The binder covered a mostly β-strand surface of a mammalian galectin, where a hydrophobic patch lay beside a cluster of arginines and the end of the target chain. The binder was an antibody Fv, and residues were numbered sequentially along each chain, not by an antibody scheme. All structures and binding outcomes were computed, and none was measured.

Target sequence: MSSTVPHKTSLPDGLRTGTVMRIRGIVPDKASRFHVNLLCSEDQGADAALHFNPRLDTSEVVFNSMEQGKWGAEERGAGVPFQRGQPFEVLLITAEDGFKAVVGDTPYHNFRHRMPLTRVRALEVSGDVLLDSVRIF

Starting design: VH: QITLKESGPTLVKPTQTLTLTCTVSGFSLTDYAVNWIRQPPGKALEWLGVILSDGIKEYNAAFMSRLTITKDNSKNQVVLTMNNMDPVDTATYYCAREGDSISENYLDYWGQGTLVTVSS VL: DIQMTQSPSSLSASVGDRVTITCKASQDVYNKLAWYQQKPGKAPKLLIYDASSRATGVPDRFSGSGYGTDFTFTISSLQPEDIATYFCQQLLWLNPTFGQGTKLEIK

Computed backbone of the complex, before any changes:
């Protein structure tokens, strides 16, 4: 079943090393950008342990964090493994040293941890995306 | 008292459709995912697919063209339907529940299994 | 598909022996690896999940370790009731594949 965006999944126990978040969807034909956030609360303006932001409009994929209302240093993955009109599958794997993003079956980018995993309380998907499913395991 | 039990025909002719029912007890299908797995005689286990608590389904790509998993939460039943059976599909078929917490997809309770033989 | 290769295919050991079985994944599965015991004529039983965590009610003699592609399952002191086939399963990638199994017999 597809879900509407914005989508939020509560993570009441936070994240642990080994937690995997699998996001499946379709990039719309006229997509600008979408994001997946790992948020420290469900409240508006929450800090983010990870902001994962495919940008079809500028042909880049940006990774960042937010603390105390301020964006951290941007990181960019190599290449853009997303295509307008195409389905995608992303794994965000919580490893000891960081979040490992895997797109399709190909490792894409490692975003080293910038804050404790125990602060994460929600996963959010929003923007120009047709969301099929979110599974956490 | 968590149990799963597979029921259905034990003999199917080639080309026919197999329908197996997994009846569960001691937990709710609105809270847990249920998987189907098979084991051909003397061979490794093969994962067939899963139906999640919210009704989302995932299938092994090798079987997805002829495989359907459905459920009825109120009847505590999960149903496997597999079209166009062939003698190579002879196996013991199991249903199994995933673990009881959000971040778990290992199979913690299994049914006893039912042997399905496909032959003329 | 991710291939899961177990070693050895079979082994015989005496009561009280330490038994070690390995499982290798063809791709990184991180810690998403489970071990099951299947006694003759019975359904599989979960022993170990997330590579090293024992399932509820599983005796302490059963343990697991590993990360990535190389995993080890150990029975620290073999008991007569441990006659079974043991197999691993990766649970990270879709089509959560099983190893071919290791048949354990008592000498």
């Amino acid at each position: 079943m597809s879900s509407t965006v914005p989508h939020k999944t509560s993570l009441p126990d936070g994240l642990r090393t080994g937690t995997v978040m699998r996001i499946r969807g379709i990039v719309p034909d006229k997509a600008s950008r979408f994001h997946v956030n790992l948020l420290c609360s469900e409240d508006q303006g929450a800090d983010a342990a990870l902001h994962f932001n495919p940008r079809l409009d500028t042909s880049e994929v940006v990774f960042n964090s937010m603390e105390q209302g301020k964006w951290g240093a941007e990181e960019r993955g190599a290449g853009v493994p997303f295509q307008r009109g195409q389905p995608f599958e992303v794994l965000l794997i919580t490893a000891e040293d960081g979040f490992k993003a895997v797109v399709g079956d190909t490792p894409y980018h490692n975003f080293r941890h910038r804050m404790p995993l125990t602060r994460v309380r929600a996963l959010e998907v929003s923007g120009d995306v047709l969301l099929d499913s979110v599974r956490i395991f | 008292q968590i149990t799963l039990k597979e029921s259905g025909p034990t003999l199917v002719k080639p080309t026919q459709t197999l329908t197996l029912t997994c009846t569960v007890s001691g937990f709710s299908l609105t809270d847990y995912a249920v998987n189907w797995i098979r084991q051909p005689p003397g061979k490794a286990l093969e994962w067939l697919g899963v139906i999640l608590s919210d009704g989302i389904k995932e299938y092994n790509a090798a079987f997805m063209s002829r495989l359907t998993i459905t459920k009825d939460n109120s009847k505590n039943q999960v149903v496997l339907t597999m079209n166009n059976m062939d003698p190579v599909d002879t196996a013991t078929y199991y249903c199994a529940r995933e673990g009881d917490s959000i971040s778990e997809n290992y199979l913690d309770y299994w049914g006893q299994g039912t042997l399905v033989t496909v032959s003329s | 598909d991710i291939q899961m290769t177990q070693s050895p295919s079979s082994l015989s050991a005496s009561v009280g022996d330490r038994v070690t079985i390995t499982c290798k994944a063809s791709q990184d599965v991180y810690n998403k690896l489970a071990w099951y015991q299947q006694k003759p004529g019975k359904a599989p039983k979960l022993l170990i999940y997330d590579a090293s965590s024992r399932a509820t009610g599983v005796p302490d003699r059963f343990s697991g370790s590993g990360y990535g592609t190389d995993f080890t399952f150990t029975i620290s002191s073999l008991q007569p009731e441990d006659i079974a086939t043991y197999f691993c399963q990766q649970l990270l990638w879709l089509n959560p594949t099983f190893g071919q199994g290791t048949k354990l017999e008592i000498k």

In the starting design, heavy-chain E58 and E98 formed salt bridges within the cluster of target R22, R24 and R135. Light-chain Y30, L92 and W93 covered the patch around target V20, L91, I93 and V102. Each variant was made from the incumbent, the best design up to that point, and compared with it.

## Heavy-chain S103M and N105H

The first variant combined S103M and N105H in CDR-H3. Heavy-chain S103 had grazed target R16, I136 and F137, while heavy-chain N105 had rested against that same phenylalanine. The pair was predicted to impair binding severely. No reliable pose emerged, so although the larger side chains may have crowded the site, neither swap could be blamed alone.

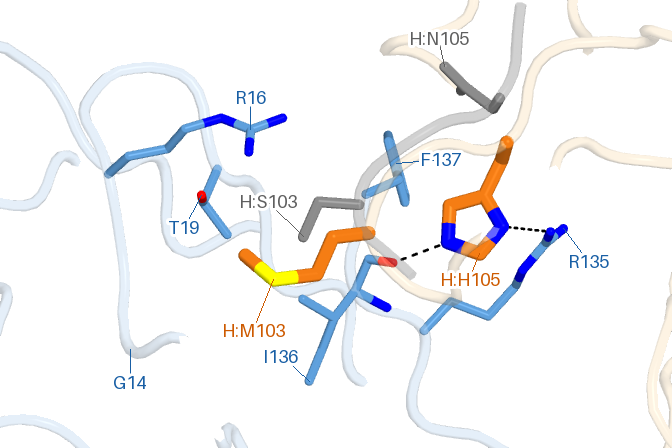
Heavy-chain S103M and N105H are shown near target R16, I136 and F137, with old side chains gray, new ones orange and target residues blue. In every panel, a dashed line is a polar contact in that particular model; the text goes by what most predictions agree on, which may be fewer bonds.

## Heavy-chain E98D

E98D shortened a CDR-H3 glutamate that had formed a salt bridge with target R135. By the model, this variant was far less likely to bind, and it could not be placed with confidence. Aspartate keeps the charge but has one methylene fewer, which suggested that the bridge depended on reach.

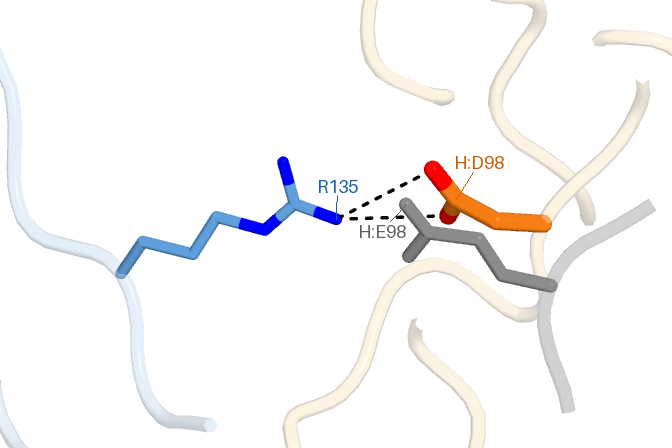
Heavy-chain E98D is shown with target R135.

## Light-chain L91Y

Light-chain L91, in CDR-L3, had made only glancing contact with target F137. The L91Y swap was expected to hurt substantially. There was no dependable pose to inspect, but a rigid, bulkier ring may not have fitted the space occupied by leucine.

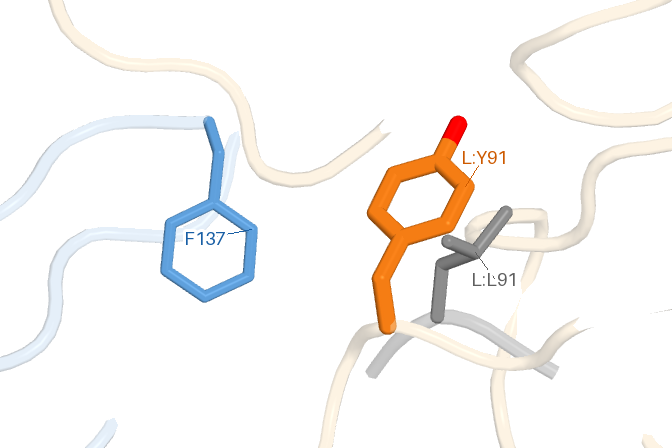
Light-chain L91Y is shown with target F137.

## Light-chain N31H and K32G

N31H and K32G altered adjacent CDR-L1 residues. Light-chain N31 had brushed target G18, whereas light-chain K32 had hydrogen-bonded to the backbones of target G18 and F137 and lain against the latter. The combination was predicted to be very harmful, and its pose was uncertain. Glycine has no side chain to replace the lysine's contacts, a plausible cause, although the swaps were not tested separately.

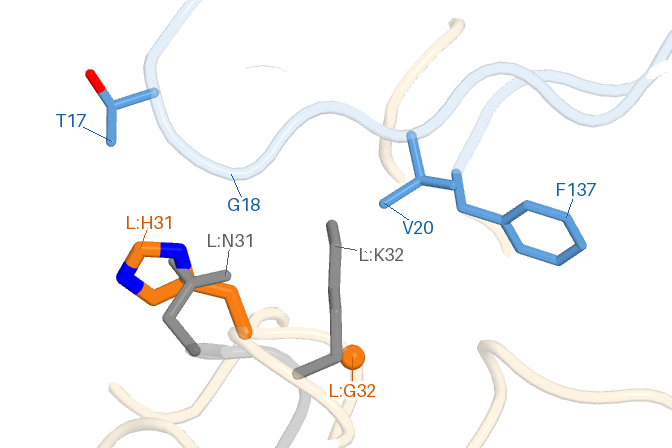
Light-chain N31H and K32G appear beside target T17, G18, V20 and F137.

## Light-chain Q27Y and Y30F

Also in CDR-L1, Q27Y replaced a glutamine at the fringe of target D105, and Y30F removed the hydroxyl from a tyrosine lying against target I93 and K100. Together they were predicted to impair binding greatly. Without a trustworthy pose, the effects of the added ring and the missing hydroxyl could not be told apart. The starting design remained the incumbent.

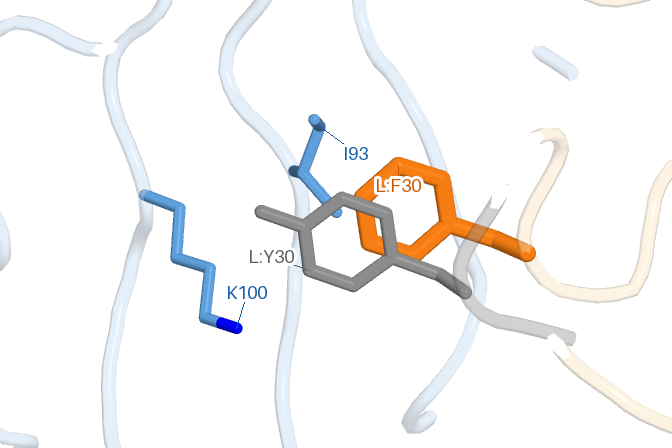
Light-chain Y30F is shown with target I93 and K100.

## Heavy-chain S103Y

S103Y put an aromatic ring in CDR-H3, where serine had scarcely reached target R16, I136 and F137. The swap was predicted to improve binding, and this variant became the incumbent. The tyrosine lay against target L11, D13, G14, T19 and I136 and hydrogen-bonded to the backbones of D13 and G14. It probably helped by covering surface beyond the serine's reach while offering a polar group to the target loop.

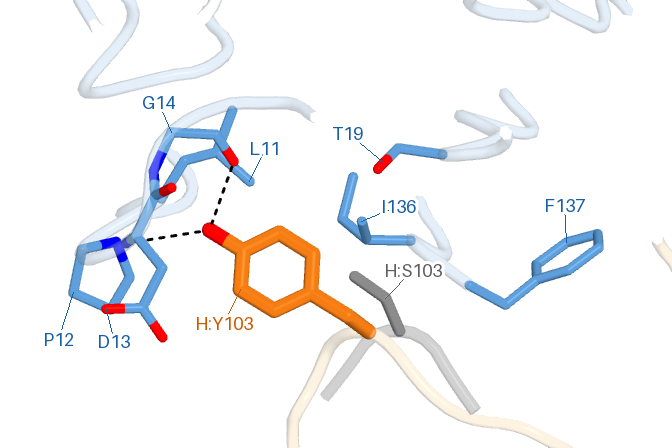
Heavy-chain S103Y is shown among target L11, D13, G14, T19 and I136.

## Heavy-chain D54Y and E58D

This variant carried D54Y and E58D in CDR-H2. Heavy-chain D54 had lacked a consistent target contact, while heavy-chain E58 had formed salt bridges with target R22, R24 and R135. The model rated it much less likely to bind. The new tyrosine hydrogen-bonded to the backbone of target V134, but the aspartate bridged only target R22 and R24. Light-chain Y30 also lost target K100, and light-chain L92 lost target I93. The shorter acid may have been responsible, though the tyrosine could also have shifted the binder.

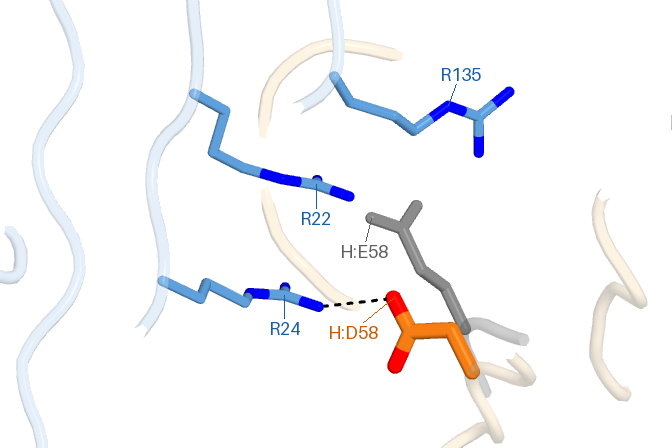
Heavy-chain E58D appears with target R22, R24 and R135.

## Heavy-chain Y103N and light-chain Y30W

Heavy-chain Y103N removed the ring spanning the target's L11–G14 loop, T19 and I136, while light-chain Y30W enlarged the ring against target I93 and K100. The two swaps were expected to hurt badly, and no pose could be assigned with confidence. Lost packing at the first site, crowding at the second, or both could have accounted for this.

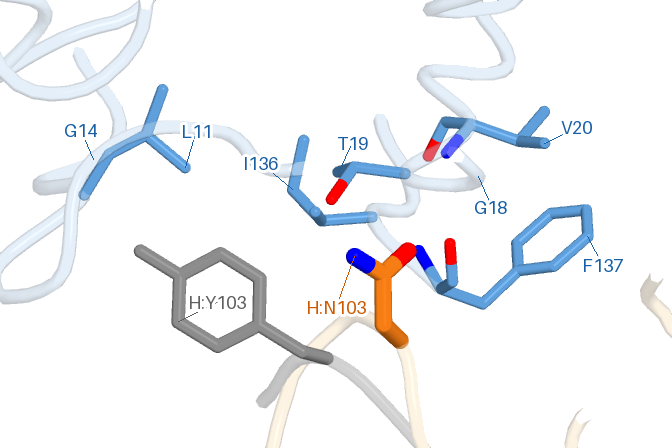
Heavy-chain Y103N is overlaid on the earlier design's pose, near target L11, G14, T19 and I136.

## Heavy-chain E104A

E104A trimmed a CDR-H3 glutamate that had only skimmed target F137. This was predicted to be helpful, and it was carried forward with heavy-chain S103Y. The alanine made just marginal contact with target R135 and F137, so the contacts did not explain the gain. Removing a charge with no partner on the target may have lowered the cost of shedding water, or eased the loop's conformation.

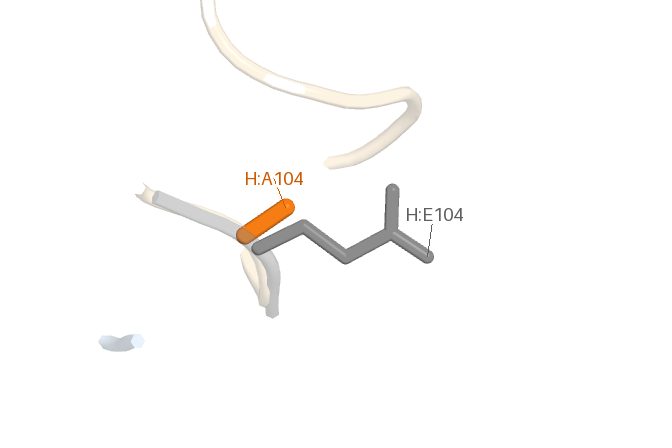
Heavy-chain E104A is shown with no target residue near enough to be drawn.

## Light-chain Y30F

Y30F was next made alone, at the tyrosine that had contacted target I93 and K100. It was predicted to impair binding sharply. Phenylalanine kept target I93 but not K100, while heavy-chain I56 lost target S133 and light-chain L92 lost target I93. The hydroxyl therefore seemed to help seat the wider interface, and its loss might have sufficed to explain the earlier result with light-chain Q27Y.

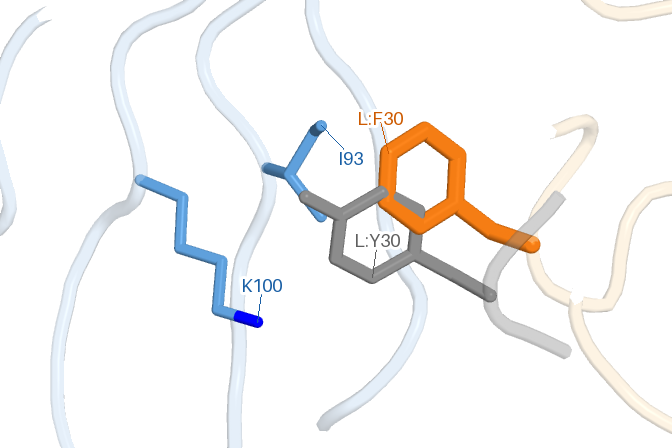
Light-chain Y30F appears beside target I93 and K100.

## Heavy-chain N105E

N105E introduced an acid in CDR-H3, where asparagine had leaned on target F137. By the model, the variant was far less likely to bind. The glutamate retained that contact and formed salt bridges with target R22 and R135, but heavy-chain E58 lost its own bridge to R135. The added acid probably competed for arginines that already had partners, so new salt bridges did not amount to a better interface.

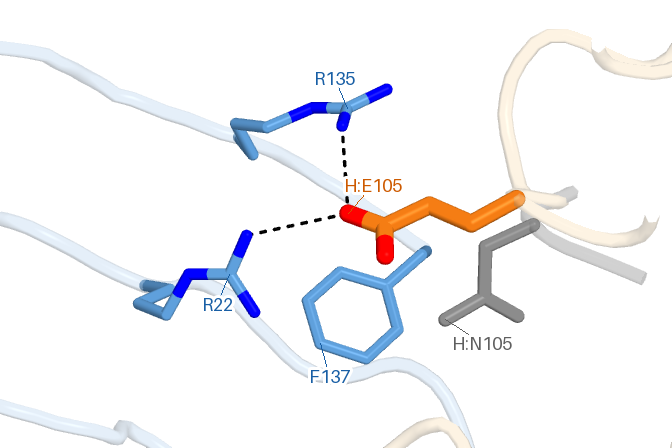
Heavy-chain N105E is shown with target R22, R135 and F137.

## Light-chain Y30D

Y30D exchanged the ring against target I93 and K100 for a short acid. The swap was predicted to be highly harmful and left the pose unresolved. Despite the nearby lysine, aspartate was probably a poor substitute, since it offers little packing surface and would put a charge beside a hydrophobic isoleucine.

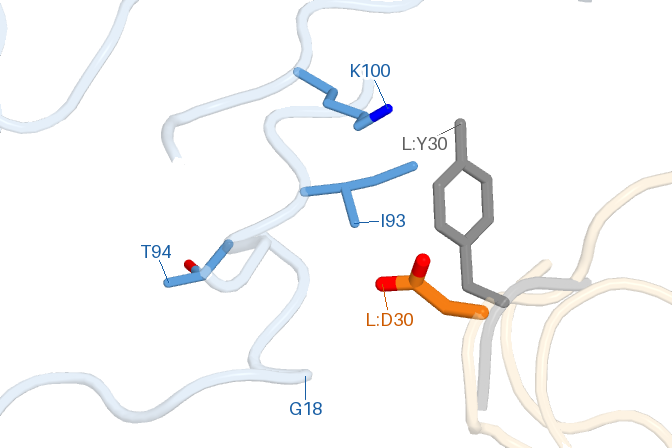
Light-chain Y30D is overlaid on the earlier design's pose, with target G18, I93, T94 and K100.

## Heavy-chain I56T and Y106G

I56T changed a CDR-H2 residue that had rested on target S133, and Y106G removed a CDR-H3 ring with no persistent target contact. The pair was expected to help, and the variant became the incumbent. Threonine stayed against target S133 and added a hydrogen bond to target S3, while the glycine made no stable contact. Heavy-chain E58 gained a hydrogen bond to target S133 and packing against S133 and R135, although heavy-chain Y103 lost target L11 and D13. A small polar residue may have suited this serine-bearing edge, or glycine may have let the loop resettle; neither swap was isolated.

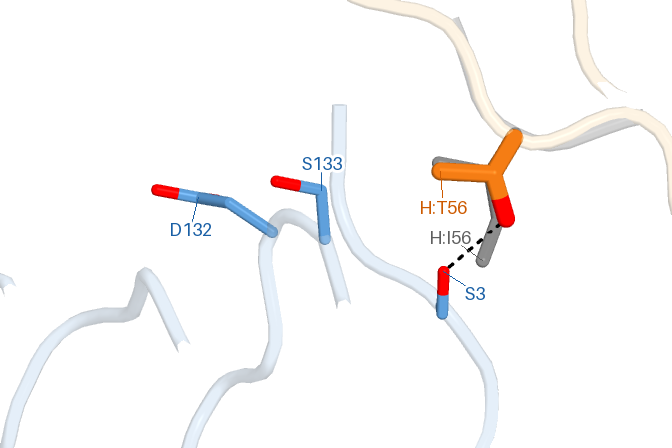
Heavy-chain I56T is shown with target S3, D132 and S133, with the old binder overlaid on the new pose.

## Heavy-chain E58D and Y103Q

E58D shortened the acid that now bridged target R22 and R135 and hydrogen-bonded to S133, and Y103Q replaced the ring now lying against target I136 and F137. The combination was predicted to impair binding heavily and was not kept. The aspartate again paired with target R22 and R24, missing R135 and also S133. Glutamine kept both packing partners and added a hydrogen bond to the backbone of target F137. The repeated loss of the R135 bridge pointed toward the shorter acid, although E58D was never tested alone.

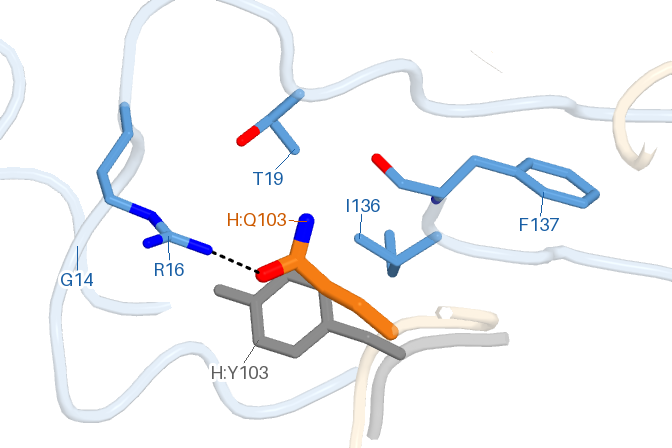
Heavy-chain Y103Q appears with target G14, R16, T19, I136 and F137.

## The resulting design and the target's preferences

The best design carried heavy-chain I56T, S103Y, E104A and Y106G, with the light chain unchanged. By the model it was far more likely to bind than the starting design, and its interface was predicted with confidence.

Final design: VH: QITLKESGPTLVKPTQTLTLTCTVSGFSLTDYAVNWIRQPPGKALEWLGVILSDGTKEYNAAFMSRLTITKDNSKNQVVLTMNNMDPVDTATYYCAREGDSIYANGLDYWGQGTLVTVSS VL: DIQMTQSPSSLSASVGDRVTITCKASQDVYNKLAWYQQKPGKAPKLLIYDASSRATGVPDRFSGSGYGTDFTFTISSLQPEDIATYFCQQLLWLNPTFGQGTKLEIK

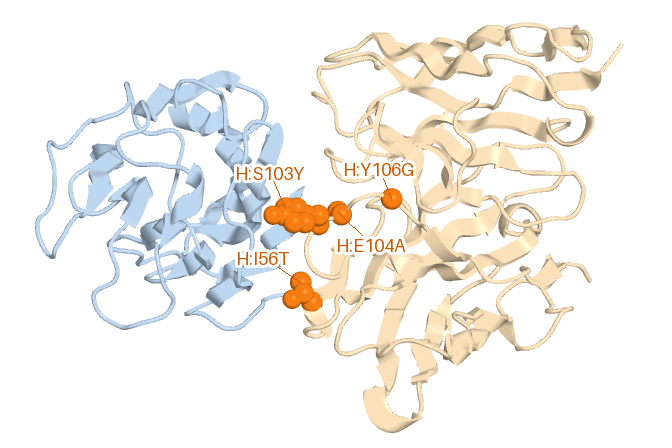
The whole final complex is shown with the target pale blue, the binder pale orange and side chains that differ from the start as orange spheres.

At the target's arginines, the predictions favored glutamates at heavy-chain 58 and 98, both long enough to reach target R135. Near the target's last residues, they favored tyrosine at heavy-chain 103 and alanine at 104, whose backbone hydrogen-bonded to that of target I136 in the final design. Light-chain K32 held the backbones of target G18 and F137 and was retained. Threonine at heavy-chain 56 and glycine at 106 were supported only as a pair.

On the hydrophobic patch, the predictions favored tyrosine at light-chain 30, where every variant with a replacement fared far worse. Light-chain L92 and W93 supplied further nonpolar packing but were never varied. The predictions argued against shortening the bridging acids, adding an acid beside arginines that were already paired, putting a bulky ring at light-chain 91, and stripping contact-making side chains from CDR-L1.